# Reading a Resolvase Binder Interface, One Mutant at a Time

The target is a Resolvase protein from Bacteria, and the binder is a small designed protein. The structures, and the direction in which each change shifts binding, are computer predictions that no measurement has confirmed.

Target: MANIGYARVSSREQHLDMQLTALRDKGCQTIFQEKVSGIRQRPELEKCLSFLREGDTLVVYKFDRLGRSLKNLLEIFDSLHNRGITVQDTFSICCCQLSLCR

Starting binder, the first running best: SALRRFIRRVVRVAGEDEALVDALLAKPLKEQIKVLLRMVKRGDVDKMSSVVYDFVEEVDENGEEEGDESERSDLTKALLYVYQAILELRKQQ

Predicted structure:
């Protein structure tokens, strides 16, 4: 089980360092990064999704960074869930509230 | 707001008192989401899933970005936490 990070900025954003710091604070040892400007392809996201294994957690700075729309985000969540992969943002609500430990 | 409308639908499907909506909105977002997650756990998973899908369709049909980026980000957080909880509950069954 590992926390795998994904960070994405456009050329207009200056917060990549903040994203990386937040992801490291969540225990991400491997972080995929991309700076995509004017490009629809997200090759580092594709590499990240291929790197993930069952039981891993994908951590992003904000869910908006992961997809292009709410519908696209639902599709990504479905795909990862079917693979046994949990998705979190750095907002991270403690899973004890949903926990099976009860 | 869109977040308010989403929260109201979750509360209604959970069978909780809709007066809770205003009280929830007065709390920090984390607390709002924690309450919603407890309602999802107690509620009908299929009906909760429909709430999520219907709301996403409604937002996409409007096409226009309403409110500021912060309000849209809050909605995205709440919706996706709820959706992930739904997926996890279905896996347990």

## 1. I33V, Y81R, L87I

Problem: This mutant trims Ile33 on helix 3 to valine, and on helix 5 swaps Tyr81 for arginine and Leu87 for isoleucine. Does the interface survive?

Solution: The combination is predicted to be strongly damaging, so the starting binder remains the running best. Tyr81 touched the target's Phe63, Asp89, Phe91 and Ile93 and hydrogen-bonded to Asp89; Arg81 keeps only a hydrogen bond to the target's Ser92. Val33 loses Phe91 and Ile93, and Ile87 loses a backbone hydrogen bond to His81. The binder also shifts on the target. Losing the aromatic ring probably hurts, but three changes share the blame.

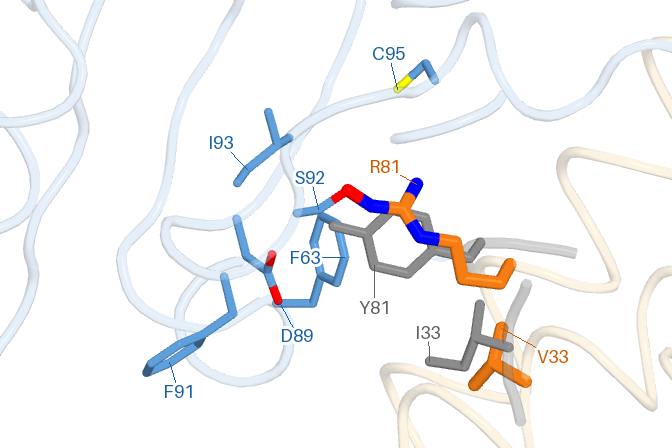
Close-up of Y81R and I33V, old side chains gray and new ones orange, with target residues including Phe63, Asp89 and Phe91 in blue. Only one of the repeated predictions is pictured each time, with dashes for its possible hydrogen bonds; the text follows the consensus of the predictions, so the two can differ.

## 2. V56A

Problem: Val56 sits on helix 4. Can it shrink to alanine?

Solution: This change is tolerated in the model, with predicted affinity about the same, and the running best stays put. Val56 lay against the target's Leu70, Lys71 and Leu74, while Ala56 reaches only Leu70. Alanine is smaller but still nonpolar, which may be enough here. Nearby, the binder's Tyr53 gains a hydrogen bond to the target's Asp78.

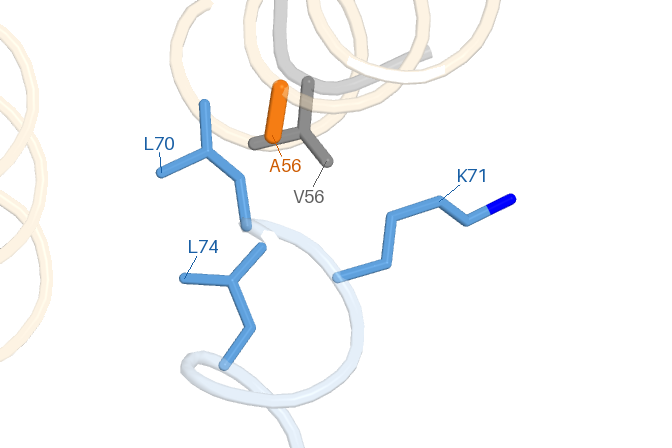
Close-up of V56A beside the target's Leu70, Lys71 and Leu74.

## 3. R38Y, Y81F, L87N

Problem: Arg38 on helix 3 becomes tyrosine, while on helix 5 Tyr81 loses its hydroxyl as phenylalanine and Leu87 becomes asparagine. What is the net effect?

Solution: The modelled interface deteriorates, and the mutant is not carried forward. Phe81 keeps only a light touch on the target's Ile93, losing the hydrogen bonds to Asp89 and to the backbone of Ser92 and Ile93. Asn87 gives up its hold on His81, and Tyr38 finds no steady partner. Phenylalanine cannot replace the hydroxyl's hydrogen bonds, a likely part of the loss, though the binder also shifts and the changes came together.

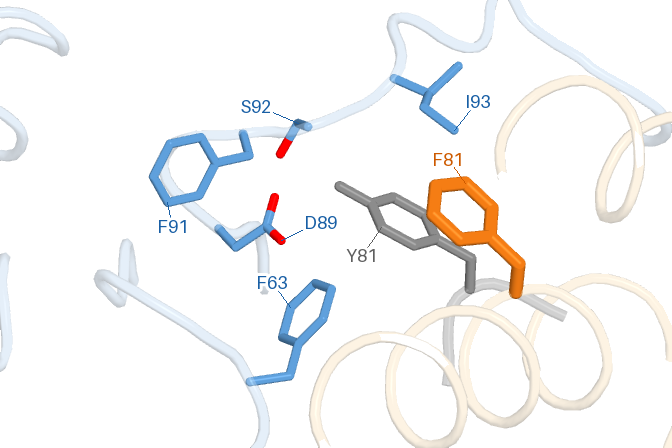
Close-up of Y81F near the target's Phe63, Asp89, Phe91, Ser92 and Ile93.

## 4. L87Q

Problem: Now Leu87, near the end of helix 5, changes alone. Will glutamine do its job?

Solution: No, by this prediction: the change is expected to reduce affinity, and the running best keeps its leucine. Leu87 rested on the target's His81 and made a backbone hydrogen bond to it. Gln87 loses both and hydrogen-bonds to Asp78 instead. The new polar contact apparently does not repay the lost nonpolar one.

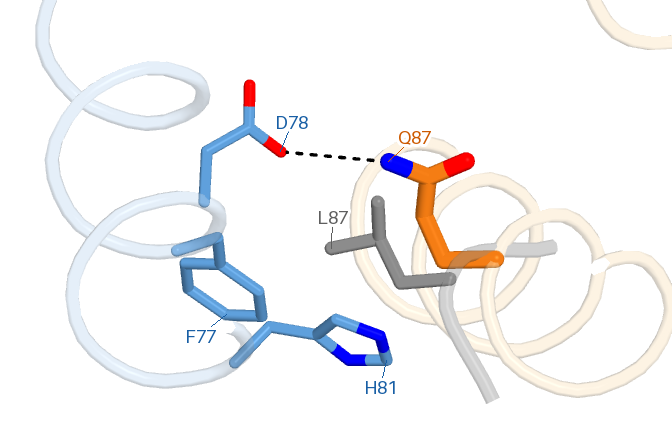
Close-up of L87Q with the target's Phe77, Asp78 and His81.

## 5. V59G

Problem: Val59, on helix 4, is cut back to glycine, which has no side chain at all. How much does that cost?

Solution: Very little is predicted to change; the mutant is tolerated but does not displace the running best. Val59 covered the target's Leu70, and Gly59 has no steady contact. The binder's Leu79 moves onto Leu70, which may make up for the missing valine.

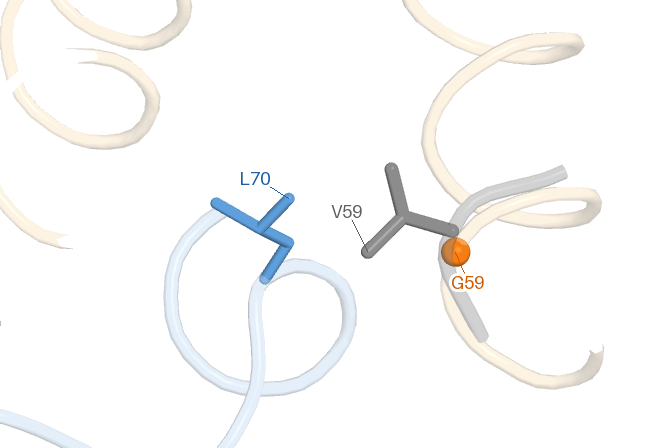
Close-up of V59G at the target's Leu70.

## 6. L37F, K77F, K91T

Problem: Two positions gain an aromatic ring, Leu37 on helix 3 and Lys77 on helix 5, and Lys91 at the far end of helix 5 shortens to threonine. Do the rings help?

Solution: Together these changes are predicted to be severely damaging, and the running best is retained. Phe37 still touches the target's Leu98. Phe77 trades Phe91 for Phe63, and Thr91 nearly lets go of His81. Elsewhere, the binder's Lys30 leaves Phe91 and Tyr81 loses its packing on Asp89. Bulky rings may crowd their neighbours, but the mutant cannot say which change is at fault.

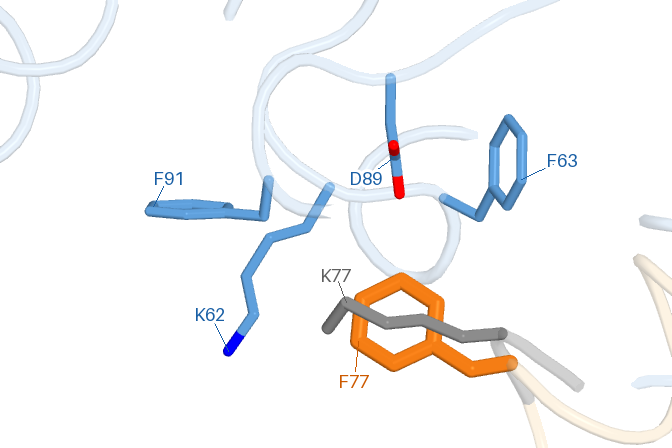
Close-up of K77F with the target's Lys62, Phe63, Asp89 and Phe91.

## 7. I33V, V56T, L79Q

Problem: Ile33 on helix 3 becomes valine, Val56 on helix 4 becomes threonine, and Leu79 on helix 5 becomes glutamine. Can the interface take more polar character?

Solution: Affinity is expected to fall sharply, so nothing is adopted. Val33 keeps its contacts with the target's Phe91 and Ile93. Thr56 holds Leu70 and Leu74 but drops Lys71, and Gln79 gains Leu70. Meanwhile the binder's Val59 and Thr76 both come off Leu70. Polar groups may suit this leucine-lined patch poorly, yet the modest contact changes do not fully explain so large a drop.

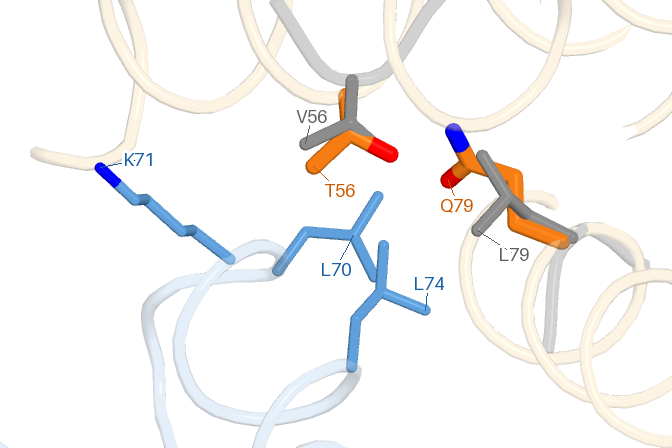
Close-up of V56T and L79Q near the target's Leu70, Lys71 and Leu74.

## 8. K77S

Problem: Lys77 on helix 5 is replaced by serine, a far shorter, uncharged residue. What happens when the long side chain goes?

Solution: This change is predicted to be advantageous, and K77S becomes the running best. Lys77 lay along the target's Phe91; Ser77 makes only light contact with Phe63 and Asp89. The contacts alone would not foretell a gain. One possible reading is that a small residue relieves crowding in this spot.

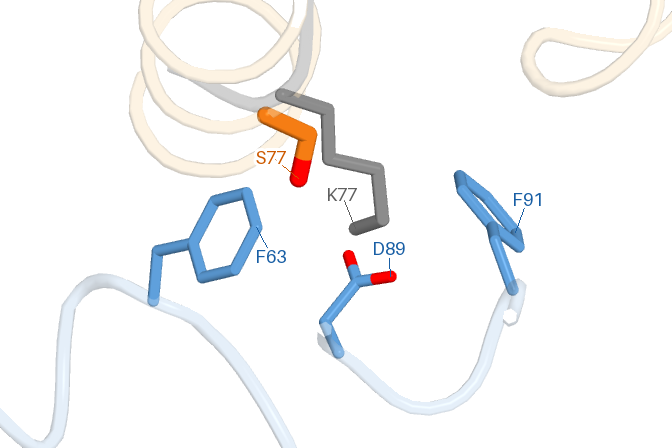
Close-up of K77S with the target's Phe63, Asp89 and Phe91.

## 9. Q92D

Problem: On the new running best, Gln92 near the binder's C-terminus becomes aspartate, adding a negative charge. Does a residue at the edge matter?

Solution: The prediction says it does: the modelled interface deteriorates, and Gln92 stays. Neither residue has a steady target contact, so the contacts do not explain the result.

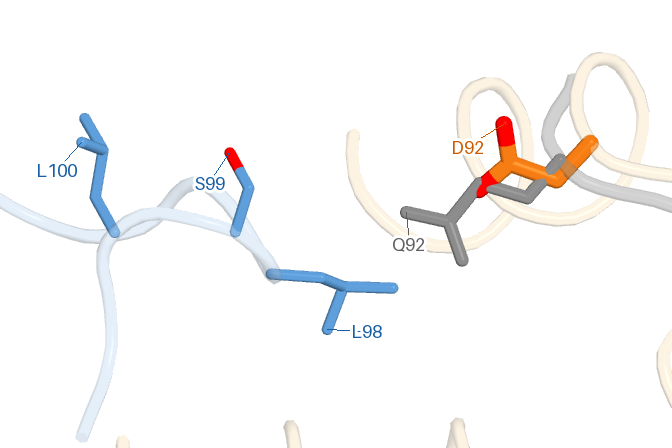
Close-up of Q92D, with the target's Leu98, Ser99 and Leu100 nearby.

## 10. S70E

Problem: Ser70, early in helix 5, becomes glutamate. Does this added negative charge register?

Solution: Hardly; the change is tolerated in the prediction, and the running best carries on without it. Serine had no steady contact with the target, and neither does glutamate. A position facing away from the partner has little to lose.

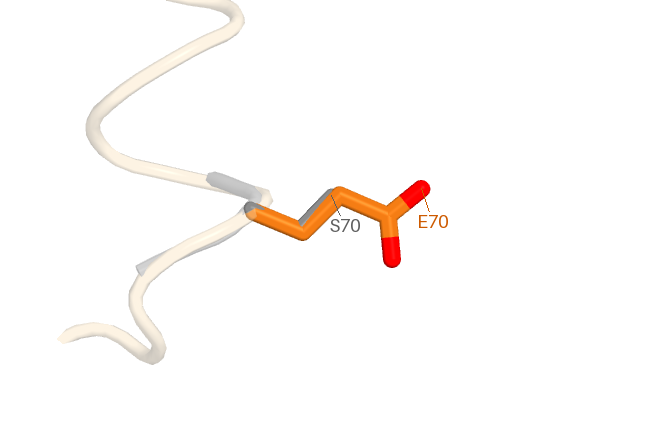
Close-up of S70E, where no target residue is close enough to be drawn.

## 11. S73A

Problem: One turn further along helix 5, Ser73 loses its hydroxyl and becomes alanine. Is that hydroxyl needed?

Solution: Apparently not, since predicted binding is about the same; the serine remains in the running best. Both residues only graze the target's Lys62 and Asp64. The binder's Ser77 and Tyr81 gain hydrogen bonds, to Asp89 and to the backbone of Ser92, without a visible benefit in the prediction.

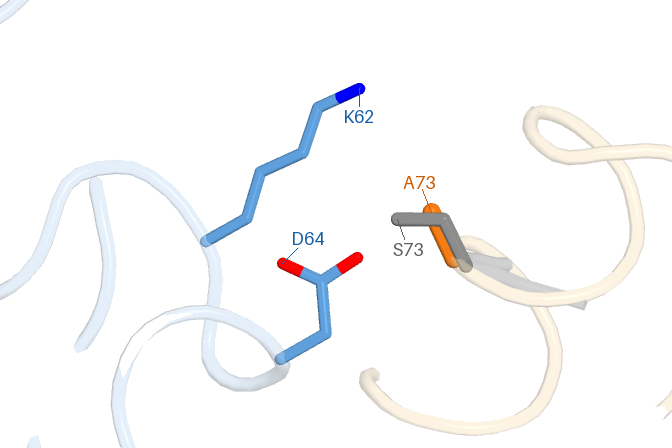
Close-up of S73A by the target's Lys62 and Asp64.

## 12. K34G, V56N, A85T

Problem: Three helices change at once: Lys34 on helix 3 to glycine, Val56 on helix 4 to asparagine, and Ala85 on helix 5 to threonine. Is the interface this flexible?

Solution: The mutant is predicted to be damaging and is set aside. Asn56 still touches the target's Leu70 and Leu74 but loses Lys71, Thr85 loosens from Leu98, and Gly34 barely meets Ile93. The binder's Lys30 also loses Phe91, including a hydrogen bond to its backbone. Polar asparagine is a doubtful match for two leucines, although its share of the loss cannot be separated out.

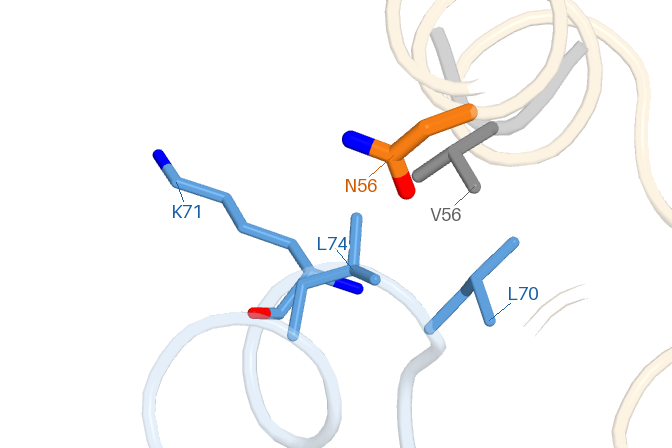
Close-up of V56N with the target's Leu70, Lys71 and Leu74.

## 13. S77A

Problem: Ser77, now part of the running best, becomes alanine. Does the position need its hydroxyl, or only its small size?

Solution: The swap is predicted to be neutral, so Ser77 is kept. Serine brushed the target's Phe63 and Asp89, while Ala77 sits more firmly on Phe63. Since the two score alike in the model, small size seems to matter more here than polarity.

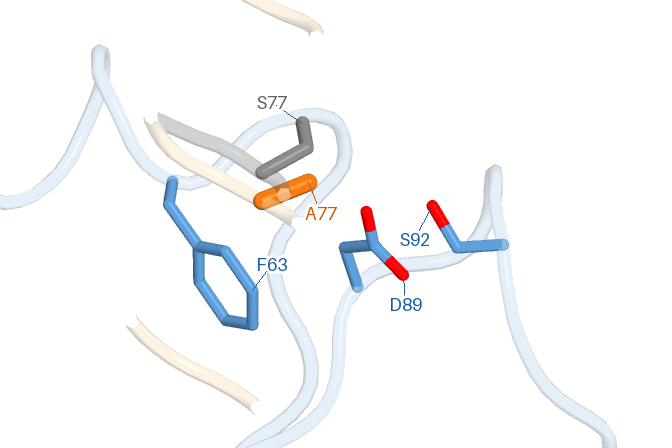
Close-up of S77A near the target's Phe63, Asp89 and Ser92.

## 14. Y81L

Problem: Tyr81, in the middle of helix 5, becomes leucine with nothing else altered. Can a nonpolar side chain stand in for tyrosine?

Solution: It is expected to reduce affinity, and Tyr81 stays. The tyrosine touched the target's Phe63, Asp89 and Ile93 and hydrogen-bonded to Asp89, both side chain and backbone. Leu81 keeps Phe63 and picks up Ser92, but it cannot form those side-chain hydrogen bonds, the likeliest reason for the decline.

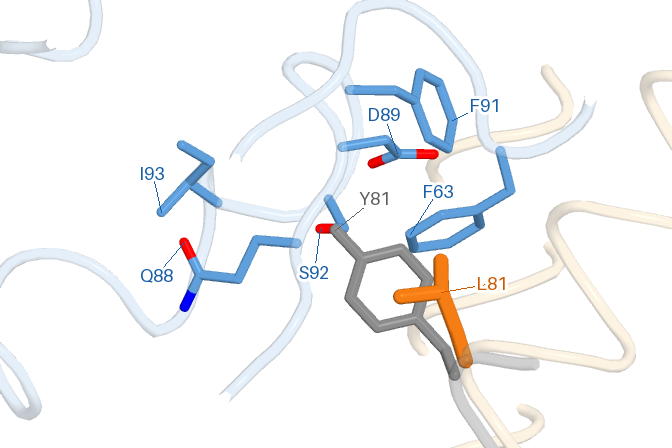
Close-up of Y81L among target residues including Phe63, Asp89 and Ser92.

## 15. L80F

Problem: Next to it, Leu80 grows into phenylalanine. Is there room for a larger side chain?

Solution: The modelled interface deteriorates badly, and leucine is retained. Phe80 keeps the target's Phe63, Leu73 and Phe77 and even adds Val87. Around it, however, the binder's Val52 and Tyr53 lose Leu74, and Gln84 loses its hydrogen bond to the backbone of Val87. The ring is probably too bulky, gaining its own contact at its neighbours' expense.

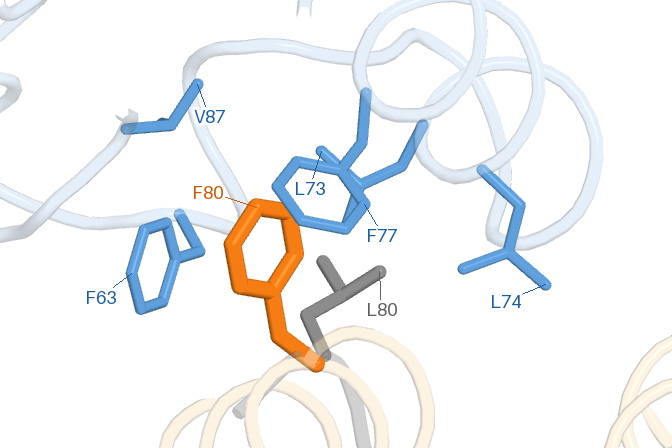
Close-up of L80F with the target's Phe63, Leu73, Leu74, Phe77 and Val87.

## 16. K41S

Problem: Lys41, toward the end of helix 3, is shortened to serine. Does the long side chain earn its place?

Solution: Not noticeably; the change is predicted to be tolerated, and the running best does not move. Lys41 lay against the target's Leu98, and Ser41 barely reaches it. The contact was probably a minor one.

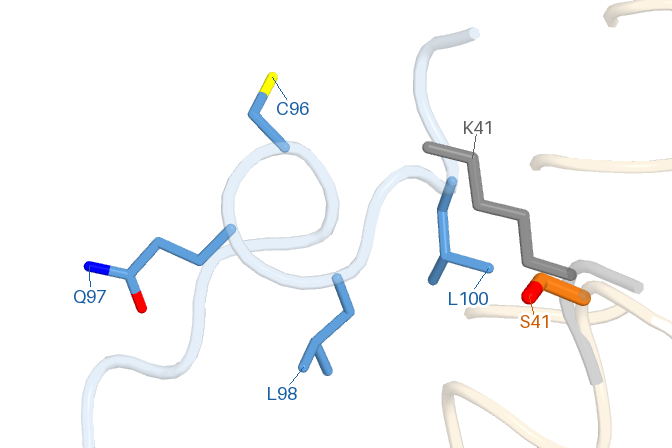
Close-up of K41S near the target's Cys96, Gln97, Leu98 and Leu100.

## 17. D74A, L80M, E88A

Problem: All three changes fall on helix 5: Asp74 and Glu88 become alanine, losing their negative charges, and Leu80 becomes methionine. What do they do together?

Solution: They are predicted to be advantageous, and all three join K77S in the running best. Met80 keeps the target's Phe63, Leu73 and Phe77 and adds Leu74. Ala74 lightly touches Phe91, and Ala88 retains a faint contact with His81. The binder shifts, bringing its Leu29 onto Ser92. Methionine's long nonpolar chain may suit this pocket, but the gain belongs to the trio.

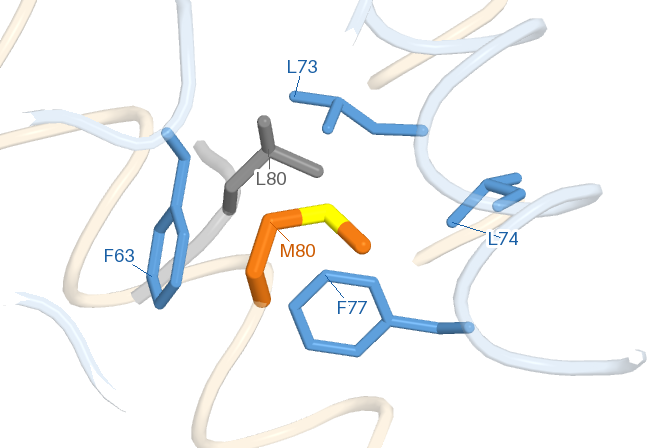
Close-up of L80M with the target's Phe63, Leu73, Leu74 and Phe77.

## 18. V11M, V56A, S70E

Problem: Val11 on helix 1 becomes methionine, Val56 on helix 4 becomes alanine, and Ser70 on helix 5 becomes glutamate. Does the updated running best accept them?

Solution: The combination is expected to weaken binding and is not adopted. Ala56 again keeps the target's Leu70 but gives up Lys71 and Leu74. Met11 touches nothing on the target, and Glu70 only grazes Phe91, as serine did. The binder's Leu29 also comes away from Phe91. The smaller residue at 56 may contribute, but the cause is not isolated.

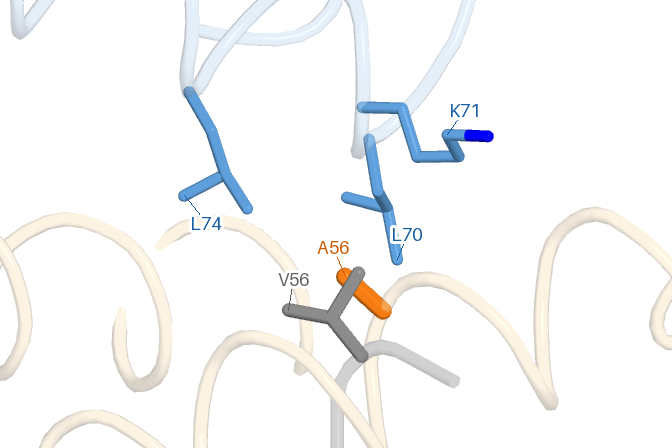
Close-up of V56A in the updated binder, with the target's Leu70, Lys71 and Leu74.

## 19. L29K, V56A, M80L

Problem: Leu29 on helix 3 becomes lysine, Val56 becomes alanine, and Met80 returns to leucine. How well does the interface hold?

Solution: Poorly: the mutant is predicted to be highly damaging, and the running best stands. Leu29 covered the target's Phe91, Ser92 and Cys95, whereas Lys29 has no steady contact. Ala56 keeps only Leu70, and Leu80 loses Leu74. The binder shifts as well. A charged lysine is a poor substitute for leucine on a largely nonpolar patch, plausibly a large part of the drop, though not a proven one.

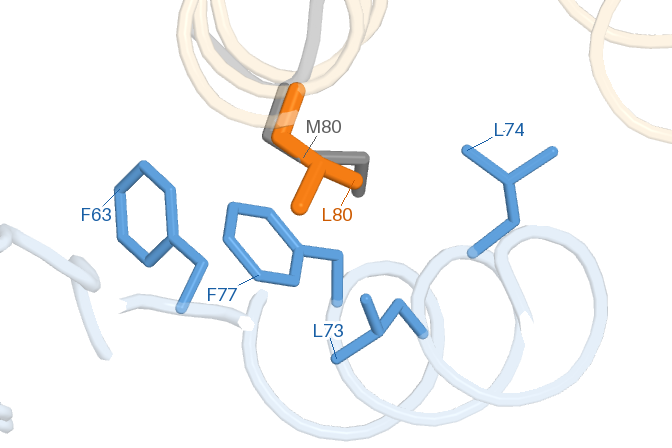
Close-up of M80L with the target's Phe63, Leu73, Leu74 and Phe77.

## The final design

The overall best is the starting binder with K77S, D74A, L80M and E88A, predicted to be far better than the start.

Final binder: SALRRFIRRVVRVAGEDEALVDALLAKPLKEQIKVLLRMVKRGDVDKMSSVVYDFVEEVDENGEEEGDESERSALTSALMYVYQAILALRKQQ

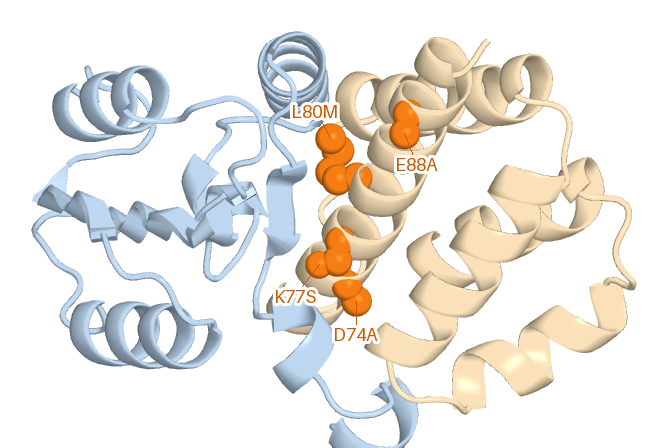
The whole final complex, target pale blue and binder pale orange, with the side chains that differ from the start shown as orange spheres.

## What this target wants from a binder

The predictions favor a helix 5 that places a different kind of side chain at each contact. Position 81 wants tyrosine: its ring meets the target's Phe63 while its hydroxyl allows hydrogen bonding at Asp89. Leucine alone fell short, and arginine and phenylalanine did so in company. Position 80 wants a flexible nonpolar residue among Phe63, Leu73 and Phe77. Phenylalanine is disfavored, while methionine's advantage over leucine is only suggested. Position 87 favors leucine against His81, and position 77 favors something small, serine or alanine.

On helix 4, position 56 should stay nonpolar beside Leu70 and Leu74. Valine is the safer choice; alanine was tolerated once alone, and the polar versions appeared only in losing combinations. On helix 3, a nonpolar residue at 29 suits Phe91, though lysine there was never tested alone.

Tyr83, which hydrogen-bonds to the target's Asp78, and Gln84, which does so to the backbone of Val87, look useful in the model but were never varied. Positions 41, 59, 70 and 73 appear forgiving. Avoid oversized rings at tight spots and polar swaps on the leucine patch, and do not assume that a residue without contacts, such as Gln92, is free to change.